# Designing a nanobody against a bacterial HNH endonuclease

The target, a bacterial HNH endonuclease: MAAWLYDKYPYIKSYLDKPKSLEELQRNVGKLEKGYEVHHIVEQTSAERDGYSREDIDAPDNLVRIPTLKHWEITGWYMAPRKDYSGLSPREYLRGKSWDVRRKVGLDALRKFEVLKP

The starting nanobody, numbered sequentially along its chain: QVQLQESGGGSVQAGGSLTLSCAASGYTYDAYFMGWFRQAPGKENEGVAAIFIRAGTTTYADSVKGRFTISRDNAKDTVYLRMNSLKPEDTAIYYCASVWEDVVTGEKSFYWGQGTQVTVSS

In silico complex, binder last:
């Protein structure tokens, strides 16, 4: 019982993290830890589709380390139709939008799912 | 307190199908997520699929995309994992996991079941 609890605990424990500052989330990008992964603030799929460079997409100020299951949840959120986006998914809403608009949406998603402090 | 009970595991030949069930009881409202993890002999535990109930979305590990489908039956408080085109590499103990918020205290807690064995022979 304790052993297999031990194996699953990091992913569920990290999901329960309190929100952190942007500085802390970005500072943690270089730290490898079970239950966390690197996440793009400006969502990479929509940005790459619209011709933004890999250099901009992967720049340190666009990366945070977040709980793995929050990354899964936010990724799913980007793909589903939303009333706030007139029935478009956030990913479709972002088609043709500026970097600043994409970054605002990305930061808003991190706040919505209790990763980033309000 | 939430209790999770997995069922539906068993042995199949490669290319076969199985459906796993995870029944939740003892809770007072919907979970934040419900999902499946697996652990094969000598390997680390990995996430397989999840339903994020508040986001209204599903997510899959790359290794199972297109083969596995996660779904939920709200009336039964049950989550299903339909596994098609099974491979020997899918052999593992499959665990259901969830996060719930206690209505009275507001505390979030995690729960998981005891696991169900899936064995895929070539």
């Amino acid at each position: 019982m304790a052993a297999w609890l031990y194996d699953k605990y990091p992913y569920i424990k990290s999901y329960l993290d309190k929100p952190k500052s942007l500085e802390e989330l970005q500072r943690n990008v270089g730290k490898l830890e079970k239950g966390y992964e690197v996440h793009h603030i400006v969502e990479q799929t929509s940005a790459e589709r619209d011709g933004y460079s890999r250099e901009d997409i992967d720049a340190p100020d666009n990366l945070v380390r977040i709980p793995t299951l929050k990354h899964w949840e936010i990724t799913g959120w980007y793909m589903a139709p939303r009333k706030d986006y007139s029935g478009l998914s956030p990913r479709e809403y972002l088609r043709g939008k500026s970097w600043d608009v994409r970054r605002k949406v990305g930061l808003d998603a991190l706040r919505k799912f209790e990763v980033l402090k309000p | 307190q939430v209790q999770l009970q997995e069922s539906g595991g068993g042995s199949v030949q490669a290319g076969g199908s199985l459906t796993l069930s995870c029944a939740a009881s003892g809770y007072t409202y919907d979970a934040y997520f419900m999902g499946w993890f697996r652990q094969a002999p000598g390997k680390e535990n990995e996430g397989v699929a999840a339903i994020f109930i508040r986001a209204g979305t599903t997510t899959y590990a790359d290794s199972v995309k297109g083969r596995f489908t996660i779904s939920r039956d709200n009336a039964k408080d049950t989550v299903y994992l339909r596994m098609n085109s099974l491979k020997p590499e899918d052999t593992a103990i499959y665990y259901c996991a969830s996060v719930w918020e206690d209505v009275v205290t507001g505390e979030k807690s995690f729960y998981w079941g005891q696991g169900t064995q899936v064995t895929v022979s070539s």

None of these binders has been made or tested, so every structure and outcome here is a prediction.

## F33Y and F52L

Pairing F33Y in CDR1 with F52L in CDR2 gives a large predicted loss. In the starting binder, F33 rests against the target's Y15 and L69, and F52 against its L69, W72 and E73. The mutant cannot be placed reliably on the target, and neither substitution can be singled out.

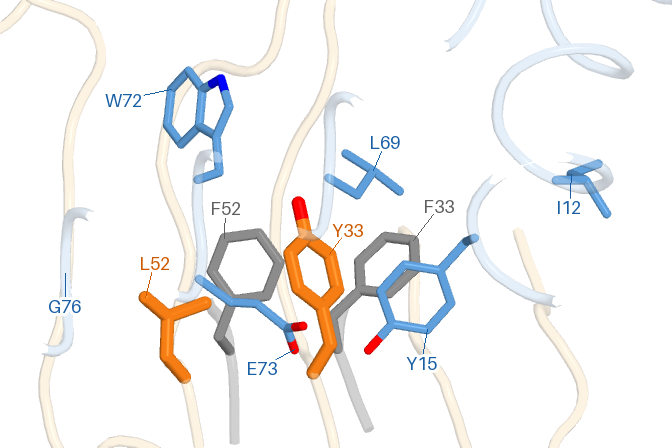
F33Y and F52L near target Y15, L69, W72 and E73, with old side chains in gray, new ones in orange and target residues in blue. The close-ups each come from a single predicted structure, whose polar contacts are dashed; some don't hold up in repeat predictions, and the text doesn't count them.

## F52Y and V99L

The mutant carrying F52Y and V99L ranks lower than the start. One substitution adds a hydroxyl to the ring at 52, and the other enlarges a CDR3 side chain that touches target Y15 and L16. The binding geometry is too uncertain to show which matters.

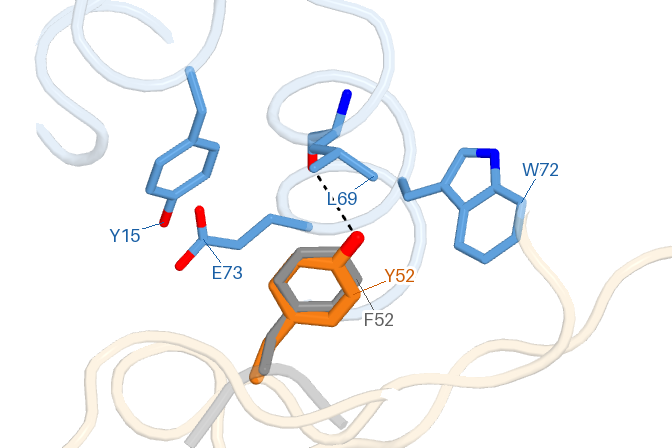
F52Y beside target Y15, L69, W72 and E73.

## F52L

On its own, F52L is a predicted loss. Leucine is hydrophobic, but may cover target L69 and W72 less well than a flat ring, though the model is again uncertain. The drop is smaller than with F33Y included, suggesting that the tyrosine added to that loss.

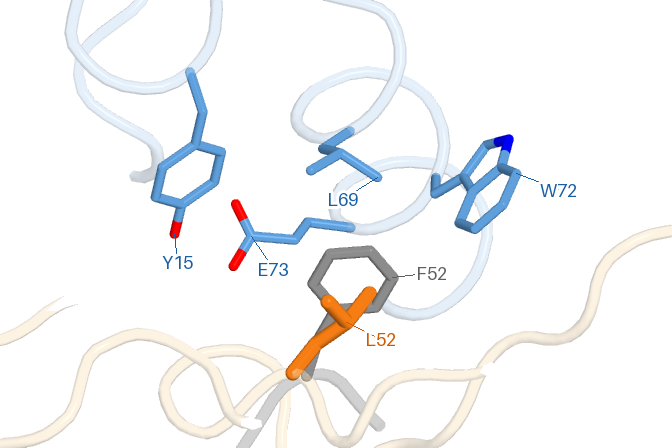
F52L with target Y15, L69, W72 and E73.

## A55R

A55R, in CDR2, ranks far below the start. The alanine touches target F113, and its backbone hydrogen-bonds to target R82. A long, positive arginine could be crowded here or repelled by R82, but there is no dependable model to check this against.

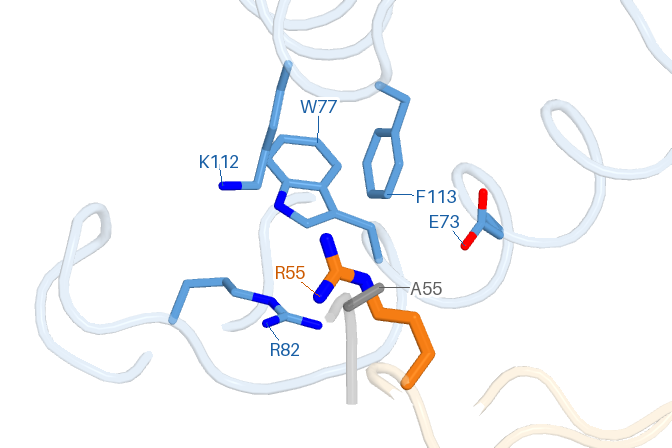
A55R among target E73, W77, R82 and F113.

## F52N

A large predicted loss follows from F52N. The mutant's position on the target is unresolved, but a small polar amide is probably a poor replacement for a ring lying against target L69 and W72.

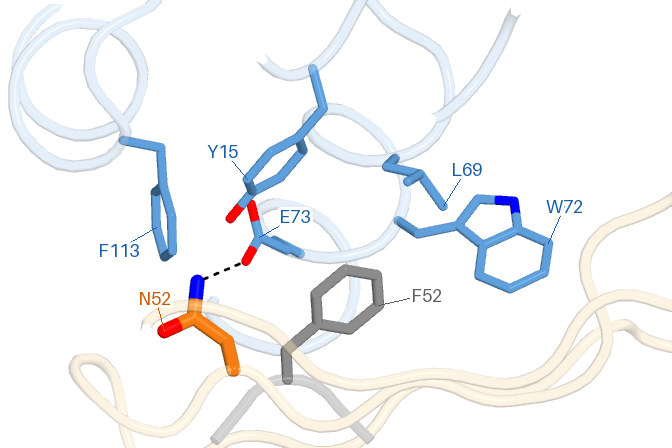
F52N near target L69, W72 and E73.

## F52K and T59F

Together, F52K and T59F rank much lower than the start. Lysine puts a charge where the ring was, while phenylalanine replaces a CDR2 threonine that touches target W72 and hydrogen-bonds to its backbone. Either could be costly, and the model is too uncertain to give new contacts.

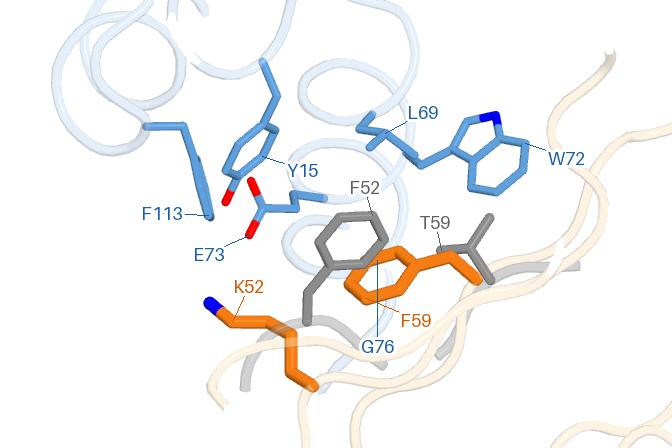
F52K and T59F around target L69, W72, E73 and G76.

## I53P

I53P brings a large predicted gain and becomes the best design so far. Neither residue at this CDR2 position makes lasting contact with the target. Elsewhere, binder Y32 gains a backbone hydrogen bond to target Y15, and binder F33 reaches target I12. Proline restricts the backbone, so it may hold the loop in a shape that seats its neighbors better.

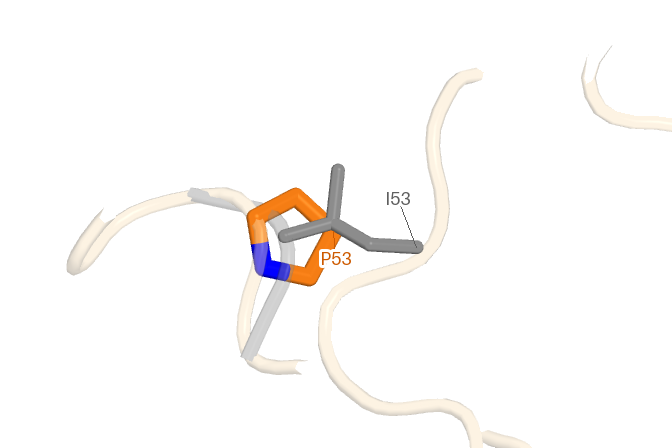
I53P, with no target residue close enough to be drawn.

## F52Y

With P53 in place, F52Y alone ranks lower than the best design so far. Tyrosine keeps the ring's contacts with target L69, W72 and E73 and adds a hydrogen bond to the L69 backbone. However, binder F37 loses target Y11, and binder A50 loses target W72. Accommodating the hydroxyl may shift the binder at the expense of that packing.

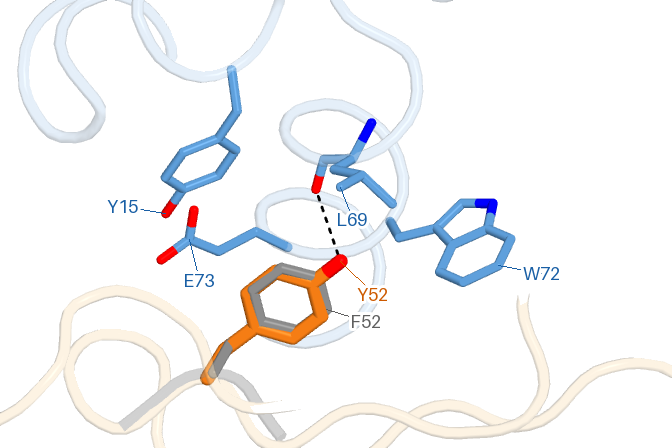
F52Y against target L69, W72 and E73.

## Y32E and F110W

Adding Y32E and F110W to the I53P design produces a predicted gain, and both are carried forward. In CDR3, F110 touched target Y9 and I12. Tryptophan instead spreads across I12, Y15, L16 and L69 and hydrogen-bonds to the I12 backbone. In CDR1, E32 retains the backbone bond to target Y15 but brings a negative charge near target E114. The broader hydrophobic contact is a plausible explanation, although neither substitution is tried alone.

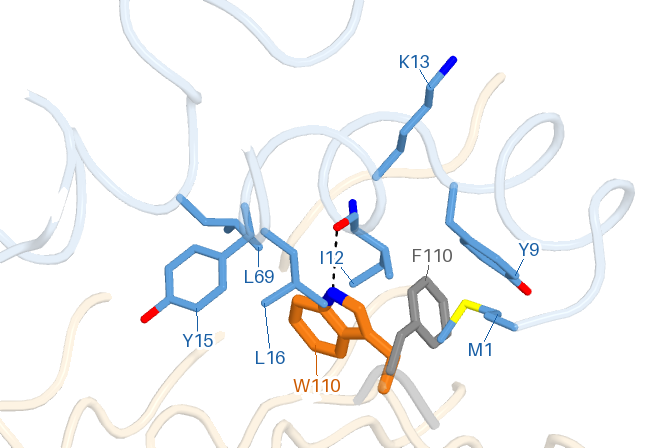
F110W beside target Y9, I12, Y15, L16 and L69.

## A55G

A55G falls far below the best design so far, where the alanine nestles against target E73, W77 and F113. Glycine keeps only the backbone bond to target R82. Binder F37 and F52 also lose target L69, and binder Y95 loses target Y9. The missing methyl and a looser backbone may both unsettle the interface.

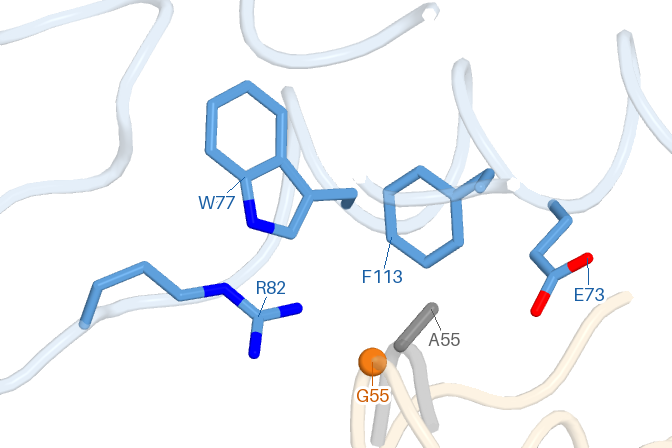
A55G with target E73, W77, R82 and F113.

## V99W

For V99W, the prediction is a large loss. Valine touches target Y15 in the best design so far, while tryptophan reaches both Y15 and L16. The contacts do not explain the drop, though so large a ring may fit awkwardly.

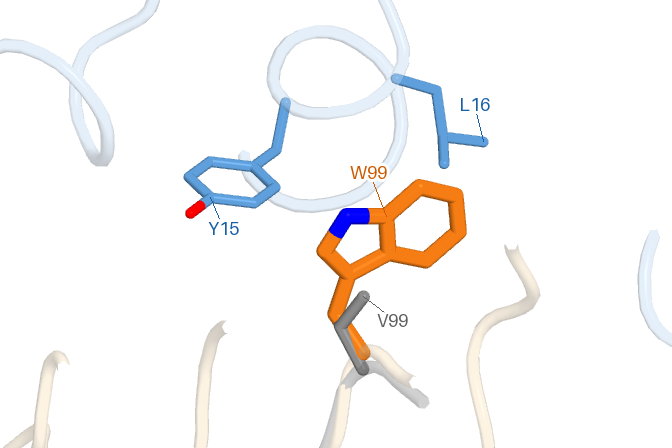
V99W next to target Y15 and L16.

## E101V

The CDR3 substitution E101V ranks higher and joins I53P, Y32E and F110W in the best design so far. Neither glutamate nor valine consistently touches the target. Binder W110 picks up target Y9, while binder N45 and Y95 lose it and binder W112 loses target L5. These shifts offer no clear explanation, and the effect may be indirect, through the loop's shape or charge.

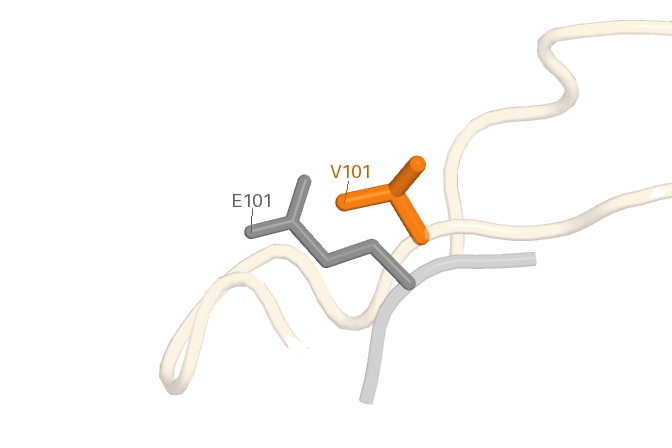
E101V, with no target residue near enough to appear.

## T59I

T59I comes out as a predicted loss. Both side chains lie against target W72. Binder W112 regains target L5, but binder F33 loses target I12 and binder W110 loses target Y9. The bulkier isoleucine may nudge the binder away from those contacts.

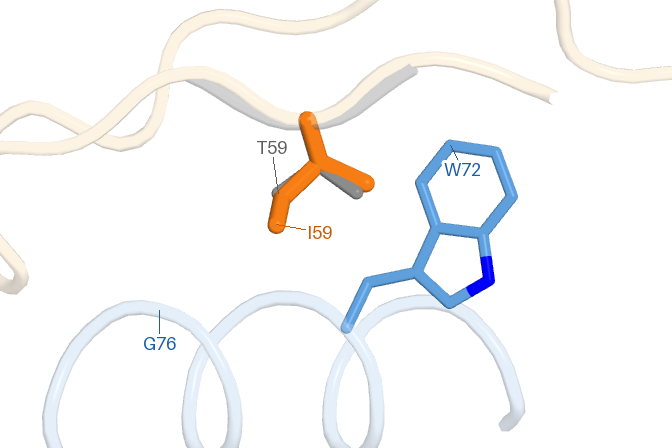
T59I near target W72 and G76.

## Y29F and T57V

Combining Y29F in CDR1 with T57V in CDR2 lowers the ranking. Each substitution removes a hydroxyl. Position 29 has no persistent target contact before or after, and valine at 57 touches target G76 just as threonine did. Binder W110 loses target Y9, but the cost cannot be assigned to either substitution.

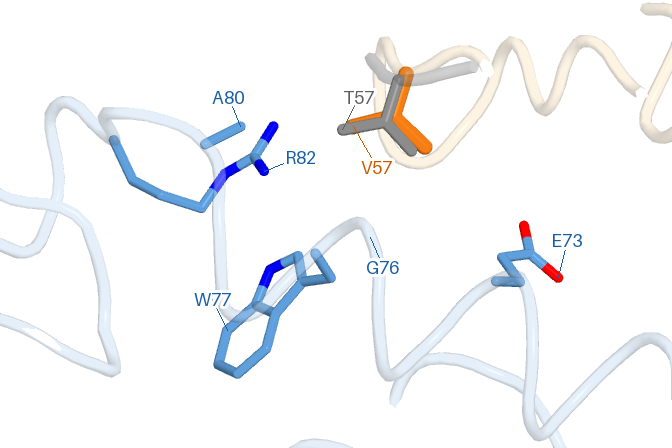
T57V beside target E73, G76 and W77.

## A55N

With A55N, the design suffers a large predicted loss. Asparagine keeps the backbone bond to target R82 and the contact with W77, and adds a hydrogen bond to the target's E73 backbone. It gives up the packing against E73 and F113, even as binder W110 and W112 gain target Y6 and L5, respectively. Alongside the glycine and arginine results, this suggests a snug site suited to a methyl group.

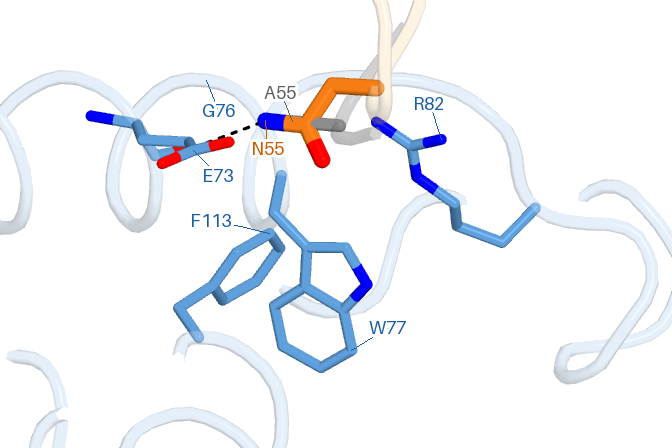
A55N among target E73, W77, R82 and F113.

## V99K

V99K ranks far lower than the best design so far. Valine now touches target Y15 and L16, and lysine keeps only Y15. Binder N45, W110 and W112 gain contacts, but binder F33 loses target I12, binder K108 loses target L16, and binder W110 loses target Y9. As with tryptophan, the longer side chain may not fit, and here it also brings charge to a hydrophobic patch.

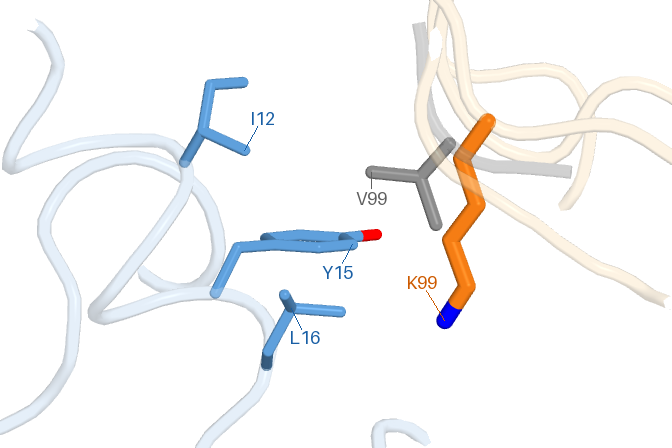
V99K near target I12, Y15 and L16.

## What this target wants

The best design overall carries Y32E, I53P, E101V and F110W. It ranks far above the start, and its interface is predicted with confidence.

Its sequence: QVQLQESGGGSVQAGGSLTLSCAASGYTYDAEFMGWFRQAPGKENEGVAAIFPRAGTTTYADSVKGRFTISRDNAKDTVYLRMNSLKPEDTAIYYCASVWVDVVTGEKSWYWGQGTQVTVSS

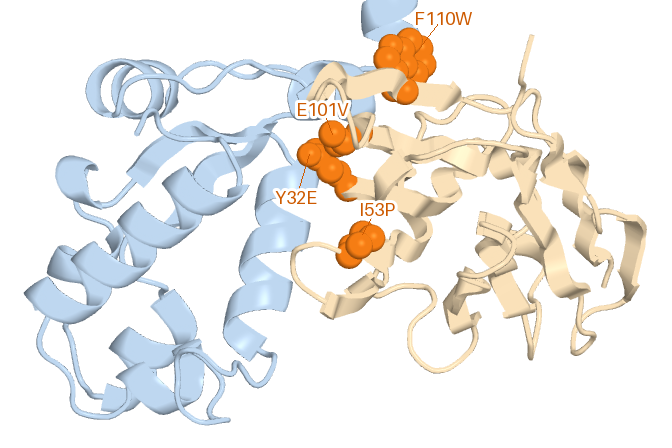
The final complex, with the target in pale blue, the binder in pale orange and the side chains that differ from the start as orange spheres.

The predictions favor hydrophobic cover for the target's Y9, Y11, I12, Y15, L16 and L69. Binder F33, F37, W110 and W112 supply aromatic rings, and V99 supplies a compact side chain. The support for W110 comes only from its pairing with E32.

Around target W72, E73, W77 and F113, the models prefer phenylalanine at binder position 52, alanine at 55 and threonine at 59. Salt bridges accompany this packing, linking binder R54 to target E73 and E114, binder K108 to target E114, and binder E44 to target K34, though none is tested by substitution. Proline at 53 and valine at 101 are favored without steady contacts of their own.

The predictions argue against replacing the ring at 52, shrinking or enlarging 55, and putting a bulky or charged residue at 99. An extra hydrogen bond is not enough to recommend a substitution: at both 52 and 55, it comes with lost packing and a lower rank.